Side-chain substitutions in a minibinder against an archaeal ArsR-type protein

Target, an HTH arsR-type domain-containing protein from Euryarchaeota (possibly a single domain of it): MLRINSKSTLEYTEELEDVLKALANVNRLLLIYFLASGEMDKISVTQVSKKMGITQPAASQHLKVLKNANILVAQKEGNYIYYHFNRPALEKHHKKIDFIFKCAYAKCNQLERSSCKQTAEREE

Starting minibinder, 65 residues: QLSEKERRFARILRRAIREFRKLEKEFLEQFEDDDDEEDEEIARALFKAMAAYKLLFIVFEYASQ

Co-folded model of the target and the binder:
Amino acid sequence: MLRINSKSTLEYTEELEDVLKALANVNRLLLIYFLASGEMDKISVTQVSKKMGITQPAASQHLKVLKNANILVAQKEGNYIYYHFNRPALEKHHKKIDFIFKCAYAKCNQLERSSCKQTAEREE
Amino acid sequence: QLSEKERRFARILRRAIREFRKLEKEFLEQFEDDDDEEDEEIARALFKAMAAYKLLFIVFEYASQ
């Protein structure tokens, strides 16, 4: 039986909760889309405000949330601030997510014969 | 201003977020009678990881079109 270290799991859940909260918003997912699609290499509050039709304070708050979750990095260029992907942090999040899935899979396999059923999967 | 494609994508994202919130409620309700708090915390972490991964997957898949 493989058991996750409870202390390490709690640390991972806190980091992932911040990431999920940052990602559970349509405007912030669209911002990620604009960077991921190559339409913009980096984005500013003014560009977001114009593109999405929202106020500059609202755009700034969305970018700050993504920065605070380590999804974006802010870089000052003169009097302007631009945001771009935090690629090392995104890779780190991917590894943590894979680890959690692997631990969950190992626990499910230990119960396979006695009906390992996940609540997110309707069996009944 | 958002294009038509981007407005359709916003609707897809809004629906995905709504469905994950519904699934989270249903998932956690099944653990209310569970004696093992460590198993419940692992289950919460799994759901959050799955939701974050799926939302990012949707965005990157759409961006690659």
């Amino acid at each position: 039986m493989l058991r996750i270290n409870s202390k390490s799991t709690l640390e991972y859940t806190e980091e992932l909760e911040d990431v999920l909260k940052a990602l559970a918003n349509v405007n912030r997912l669209l911002l990620i889309y604009f960077l991921a699609s190559g339409e913009m290499d980096k984005i500013s509050v003014t560009q977001v405000s114009k593109k999405m039709g929202i106020t500059q304070p609202a755009a700034s708050q969305h970018l700050k949330v993504l920065k605070n979750a380590n999804i974006l990095v802010a870089q000052k260029e003169g009097n302007y601030i631009y945001y771009h992907f935090n690629r090392p942090a995104l890779e780190k999040h991917h590894k943590k997510i894979d680890f959690i899935f692997k631990c969950a899979y190992a626990k499910c396999n230990q119960l396979e014969r006695s009906s390992c059923k996940q609540t997110a999967e309707r069996e009944e | 201003q958002l294009s038509e494609k981007e407005r359709r994508f916003a609707r897809i994202l809004r629906r995905a977020i709504r469905e994950f919130r519904k699934l989270e409620k249903e998932f956690l309700e099944q653990f209310e009678d569970d004696d093992d708090e460590e198993d419940e915390e692992i289950a919460r972490a799994l759901f959050k990881a799955m939701a974050a991964y799926k939302l990012l997957f949707i965005v990157f898949e759409y961006a690659s079109q």

The site was largely helical and hydrophobic. Binder helix 1 lay against the target surface from A24 to F34, and the binder's N-terminus formed backbone hydrogen bonds with target K50 and K51. Helix 2 ran from target T9 and L10, past L20, I97 and F101, to Y33 and A36. All structures and outcomes described here were computed, and none was measured experimentally.

Substitutions refer to binder positions. Each variant was made from, and compared with, the current lead, meaning the best design up to that point.

1. L56F was predicted to weaken binding. In helix 2, L56 rested against target L23. Phenylalanine kept that contact and also reached target I32, I71 and L90, so the contacts alone did not explain the result. The ring may have fitted the space less comfortably than leucine, which was retained.

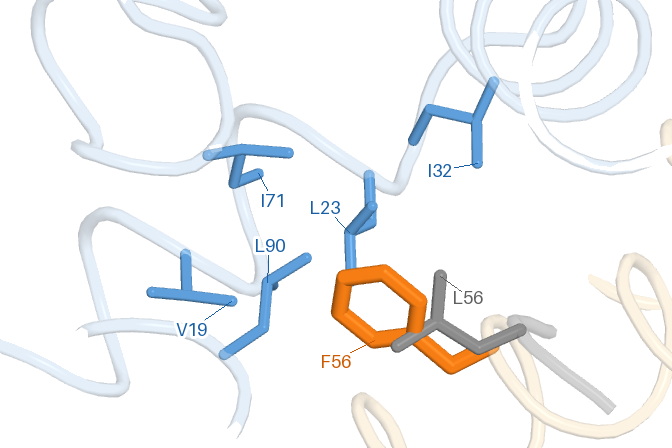
L56F beside target L23, I32, I71 and L90, with the old side chain in gray, the new one in orange and target residues in blue. Here and below, any dashes link polar atoms that lie close in one sampled model; some don't hold up in repeat predictions, and the text doesn't count them.

2. F31N was predicted to be harmless, but brought no gain and was not kept. Neither side chain at this helix 1 position made a persistent contact with the target, which probably explains why exchanging an aromatic ring for a small amide mattered so little.

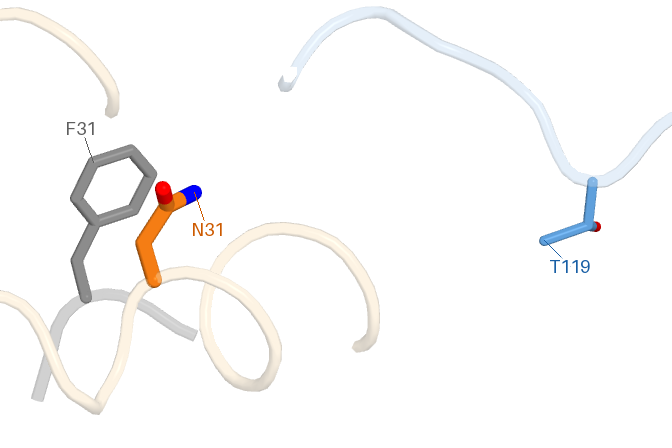
F31N, shown with target T119.

3. A63N was predicted to destabilize the complex severely. Near the end of helix 2, A63 sat against target Y33, A36 and S37, whereas the asparagine variant could not be placed reliably on the target. A space suited to a methyl group probably could not accept a larger, polar amide.

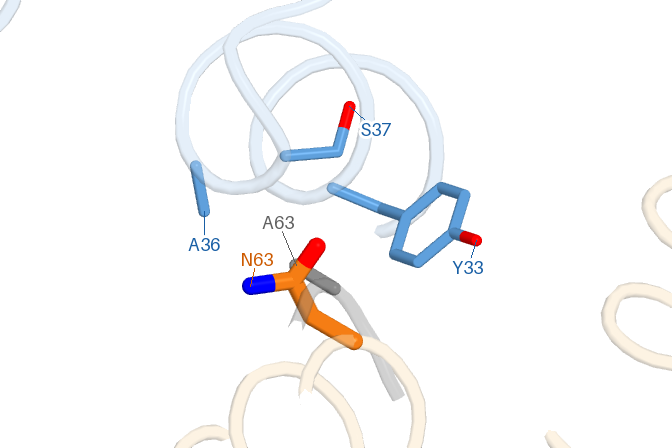
A63N among target Y33, A36 and S37.

4. K48R left predicted binding essentially unchanged and was not adopted. Like lysine, arginine at this helix 2 position lay along target E17 and L20 and formed a salt bridge with E17. Both offer an aliphatic stem and a positive tip, and they appeared interchangeable here.

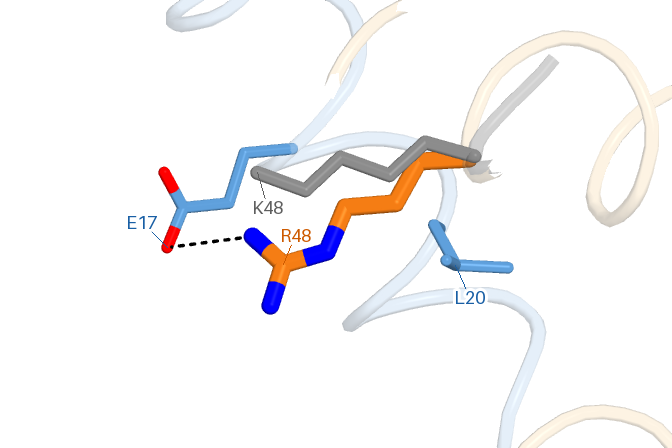
K48R next to target E17 and L20.

5. L13Y was predicted to be highly damaging. From helix 1, L13 met an aliphatic patch formed by target V26, L29 and L30. With tyrosine, no dependable binding arrangement emerged, suggesting that the patch could not accommodate a longer, rigid ring ending in a hydroxyl.

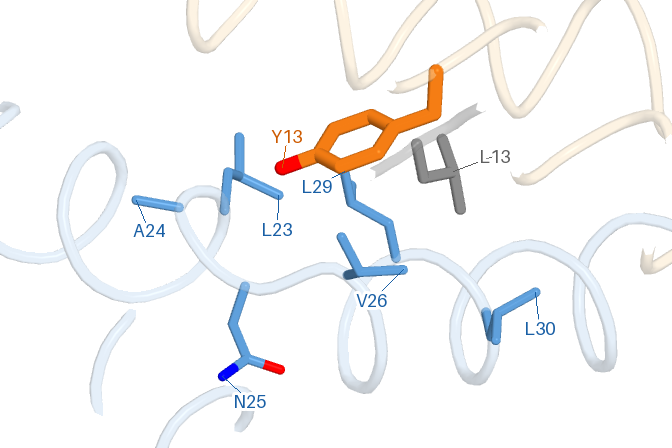
L13Y and the target surface around V26, L29 and L30.

6. Y53R was predicted to strengthen binding. In helix 2, tyrosine had contacted target H94 and I97. Arginine kept I97, reached target F101 and formed a salt bridge with target D98. Its flexible stem and charged end may have suited a hydrophobic surface with an acidic neighbor. This variant became the current lead.

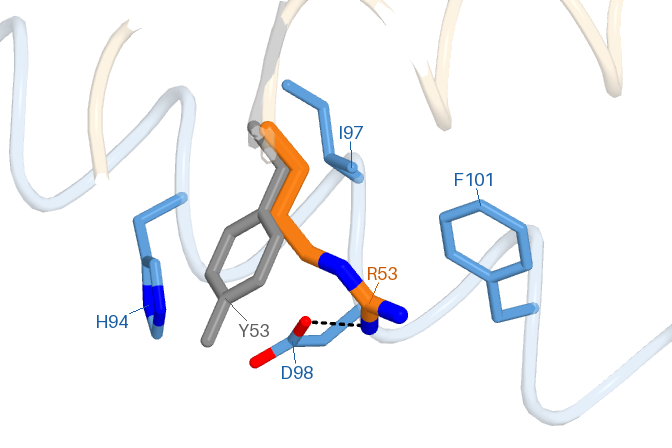
Y53R with target H94, I97, D98 and F101.

7. K48Y+A52L was predicted to stabilize the complex. In helix 2, Y48 gave up the lysine's salt bridge to target E17 but lay against target T13, E17 and L20. A52 had only grazed the target, whereas leucine reached target V19, L20 and I97. Fuller hydrophobic packing plausibly outweighed the lost charge pair, although neither substitution was tested alone. Both joined Y53R in the current lead.

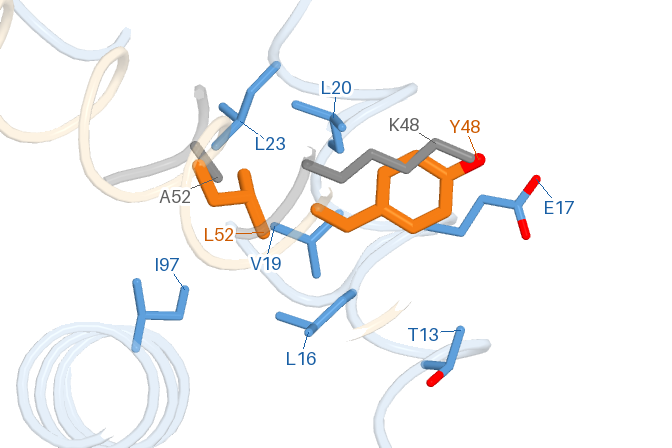
K48Y+A52L facing target T13, E17, V19, L20 and I97.

8. E6Y+I17V weakened predicted binding greatly. In helix 1, E6 had touched target F34 and formed a salt bridge with target K51, despite lying near the like-charged target E39. Tyrosine contacted target Y33 and F34, but the salt bridge disappeared, as did the binder's N-terminal hydrogen bonds to target K50 and K51. The shorter V17 kept target A24, N25 and V26 but lost L29. Either substitution, or both, could have been responsible.

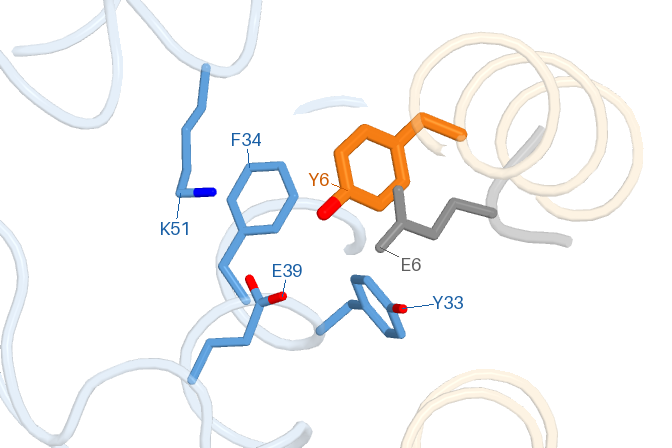
E6Y near target Y33, F34, E39 and K51.

9. R53K+S64A was predicted to be tolerated, without displacing the current lead. In that lead, R53 contacted target F101 and no longer showed the salt bridge to D98. Lysine contacted target I97 and F101, so either long, basic side chain seemed to serve. Position 64 had no lasting target contact as serine or alanine.

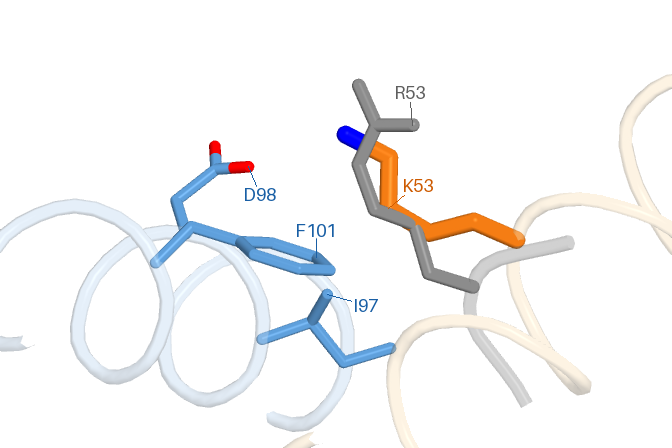
R53K alongside target I97, D98 and F101.

10. E41Q was predicted to be neutral and was not carried forward. Early in helix 2, glutamate touched target L10 and T13, while glutamine kept only L10, and binder I42 gained a contact with target I4. The glutamate had no salt bridge to the target, which may be why its charge was dispensable.

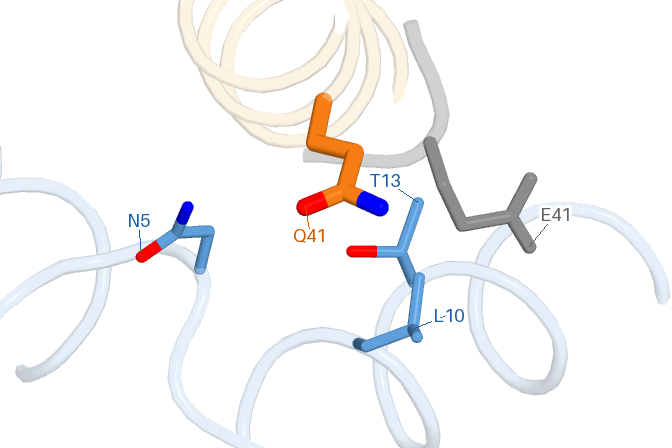
E41Q with target N5, L10 and T13.

11. L13H was predicted to be very harmful. Leucine had engaged target V26, L29 and L30, and with histidine the binder's position on the target became uncertain. Together with L13Y, this suggested that the patch favored a branched aliphatic side chain over rings bearing polar atoms.

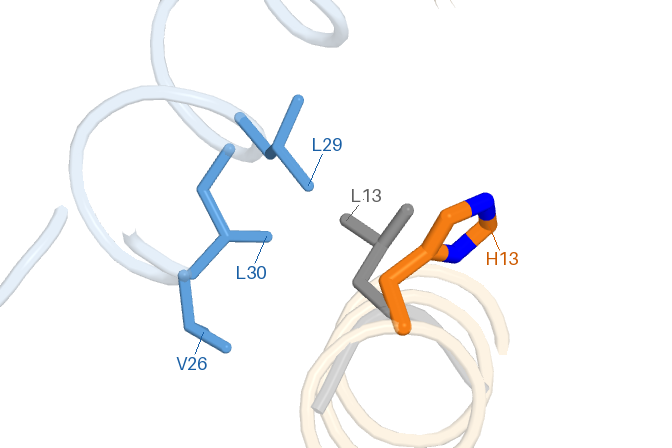
L13H opposite target V26, L29 and L30.

12. E6H+R21V+L52M was predicted to destabilize the complex markedly. H6 touched target Y33 and F34 and hydrogen-bonded to target E39, but the salt bridge to target K51 and the N-terminal backbone hydrogen bonds were lost. In helix 1, V21 could not replace the arginine's hydrogen bond to the backbone of target A24. M52 kept target V19 and I97 while exchanging L20 for L16 and L23. The effects could not be separated, though the parallel with variant 8 suggested that E6 helped hold the binder's N-terminus in place.

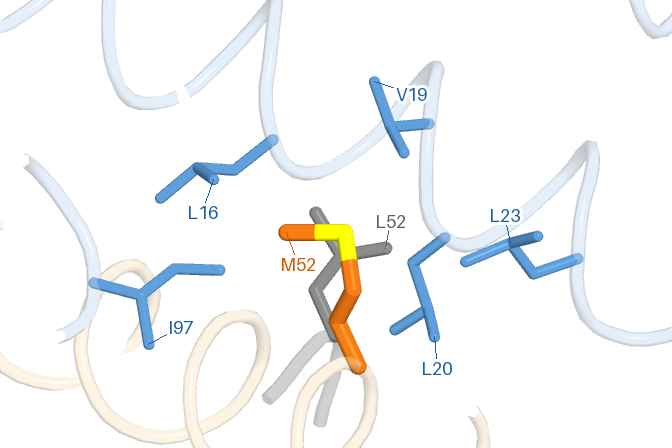
L52M among target L16, V19, L20, L23 and I97.

13. E41L+R44K+A45M was predicted to be advantageous. All three lay early in helix 2. L41 added target T9 to the existing L10 and T13 contacts, and position 44 remained at the fringe of the interface. Alanine at 45 had scarcely reached the target, whereas methionine extended to target T9, Y12 and I100. Broader nonpolar contact at 41 and 45 was a likely explanation, but no single substitution could be credited. All three entered the current lead.

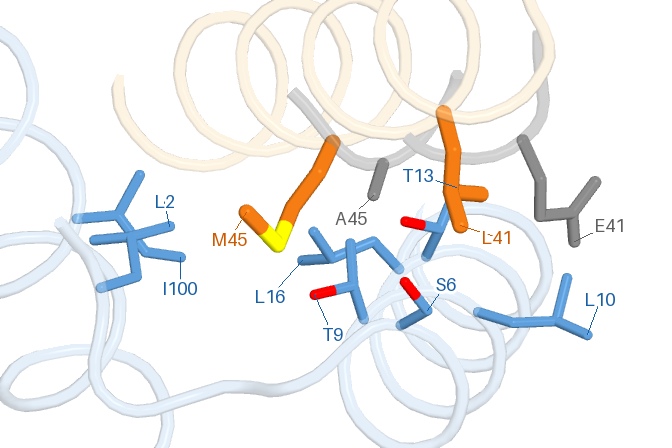
E41L+A45M with target T9, L10, T13 and I100.

14. F9W was predicted to weaken binding sharply. In helix 1, F9 rested on target Y33, while tryptophan only brushed target L30 and Y33. Contacts shifted elsewhere too: binder L55 gained target L23 and L29 as binder L56 and V59, respectively, lost them. The bulkier indole may have disturbed how the helices sat on the target.

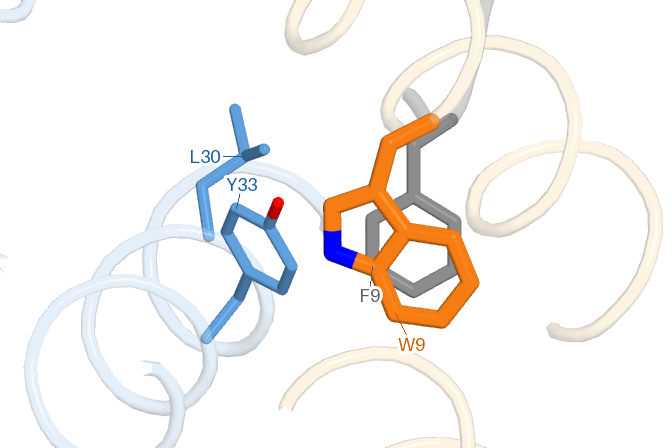
F9W beside target L30 and Y33.

15. V59A+A63P was predicted to be severely damaging. Late in helix 2, V59 had fitted against target L29, I32 and Y33, whereas alanine made only glancing contact with target I32 and A36. P63 retained the contacts with target Y33, A36 and S37, but proline lacks the backbone NH used in helical hydrogen bonding. Lost packing, a distorted helix end or both could have accounted for the result.

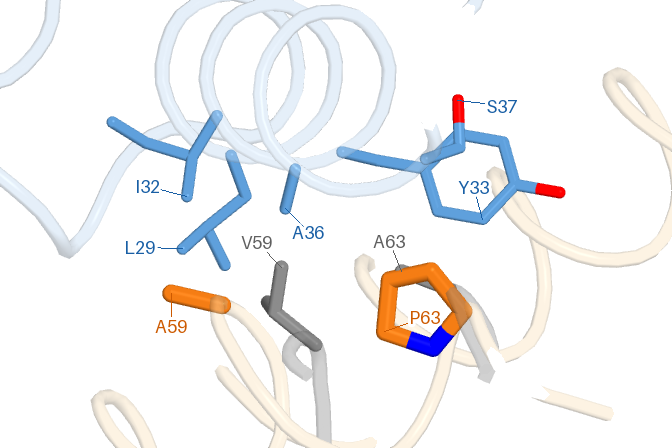
V59A+A63P against target L29, I32, Y33, A36 and S37.

16. F9L was predicted to be tolerated, with no net advantage, and the current lead stood. Leucine kept target Y33 and added L30, while binder L13 lost target L30 and binder I17 lost target L29. These shifts may have offset one another, and an aromatic ring did not appear essential at position 9.

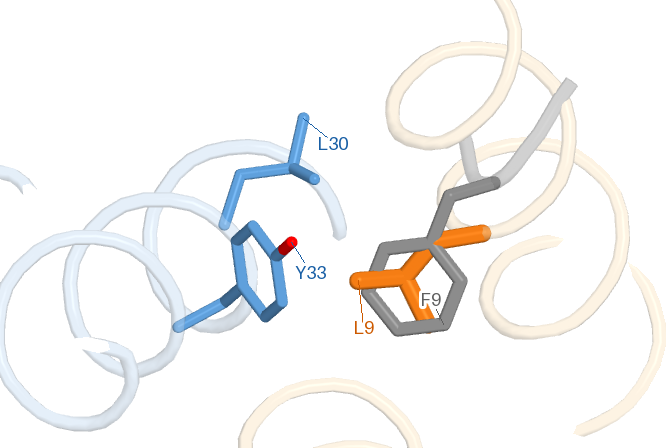
F9L beside target L30 and Y33.

The best design overall was variant 13, which carried E41L+R44K+A45M+K48Y+A52L+Y53R, all in helix 2. It was predicted to bind far better than the starting design, and its interface was modelled with confidence.

Final sequence: QLSEKERRFARILRRAIREFRKLEKEFLEQFEDDDDEEDELIAKMLFYAMALRKLLFIVFEYASQ

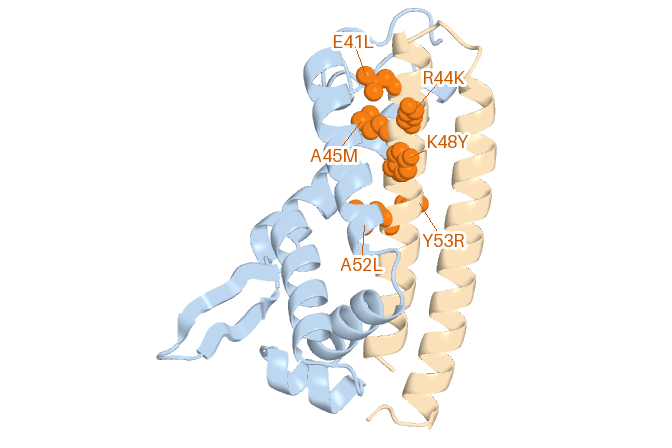
The whole final complex, with the target in pale blue, the binder in pale orange and side chains that differ from the start as orange spheres.

Overall, the predictions favored a long hydrophobic face on binder helix 2. The gains came in groups that placed leucine at 41 and methionine at 45 near target T9, and tyrosine at 48 and leucine at 52 around target L20. Position 53, beside target I97 and F101, favored arginine over tyrosine, with lysine apparently serving as well. Binder L46, A49 and M50 also covered target F101, but were never varied.

Elsewhere, the predictions favored keeping compact nonpolar side chains: leucine at 13 against target L29 and L30, phenylalanine or leucine at 9 against target Y33, leucine at 56 against target L23, and alanine at 63 beside target A36. They disfavored polar rings at 13, tryptophan at 9, phenylalanine at 56 and asparagine at 63. On the less certain evidence of combined substitutions, they also favored retaining binder I17 and V59, avoiding proline at 63, and preserving the polar links from binder E6 to target K51 and from binder R21 to the backbone of target A24.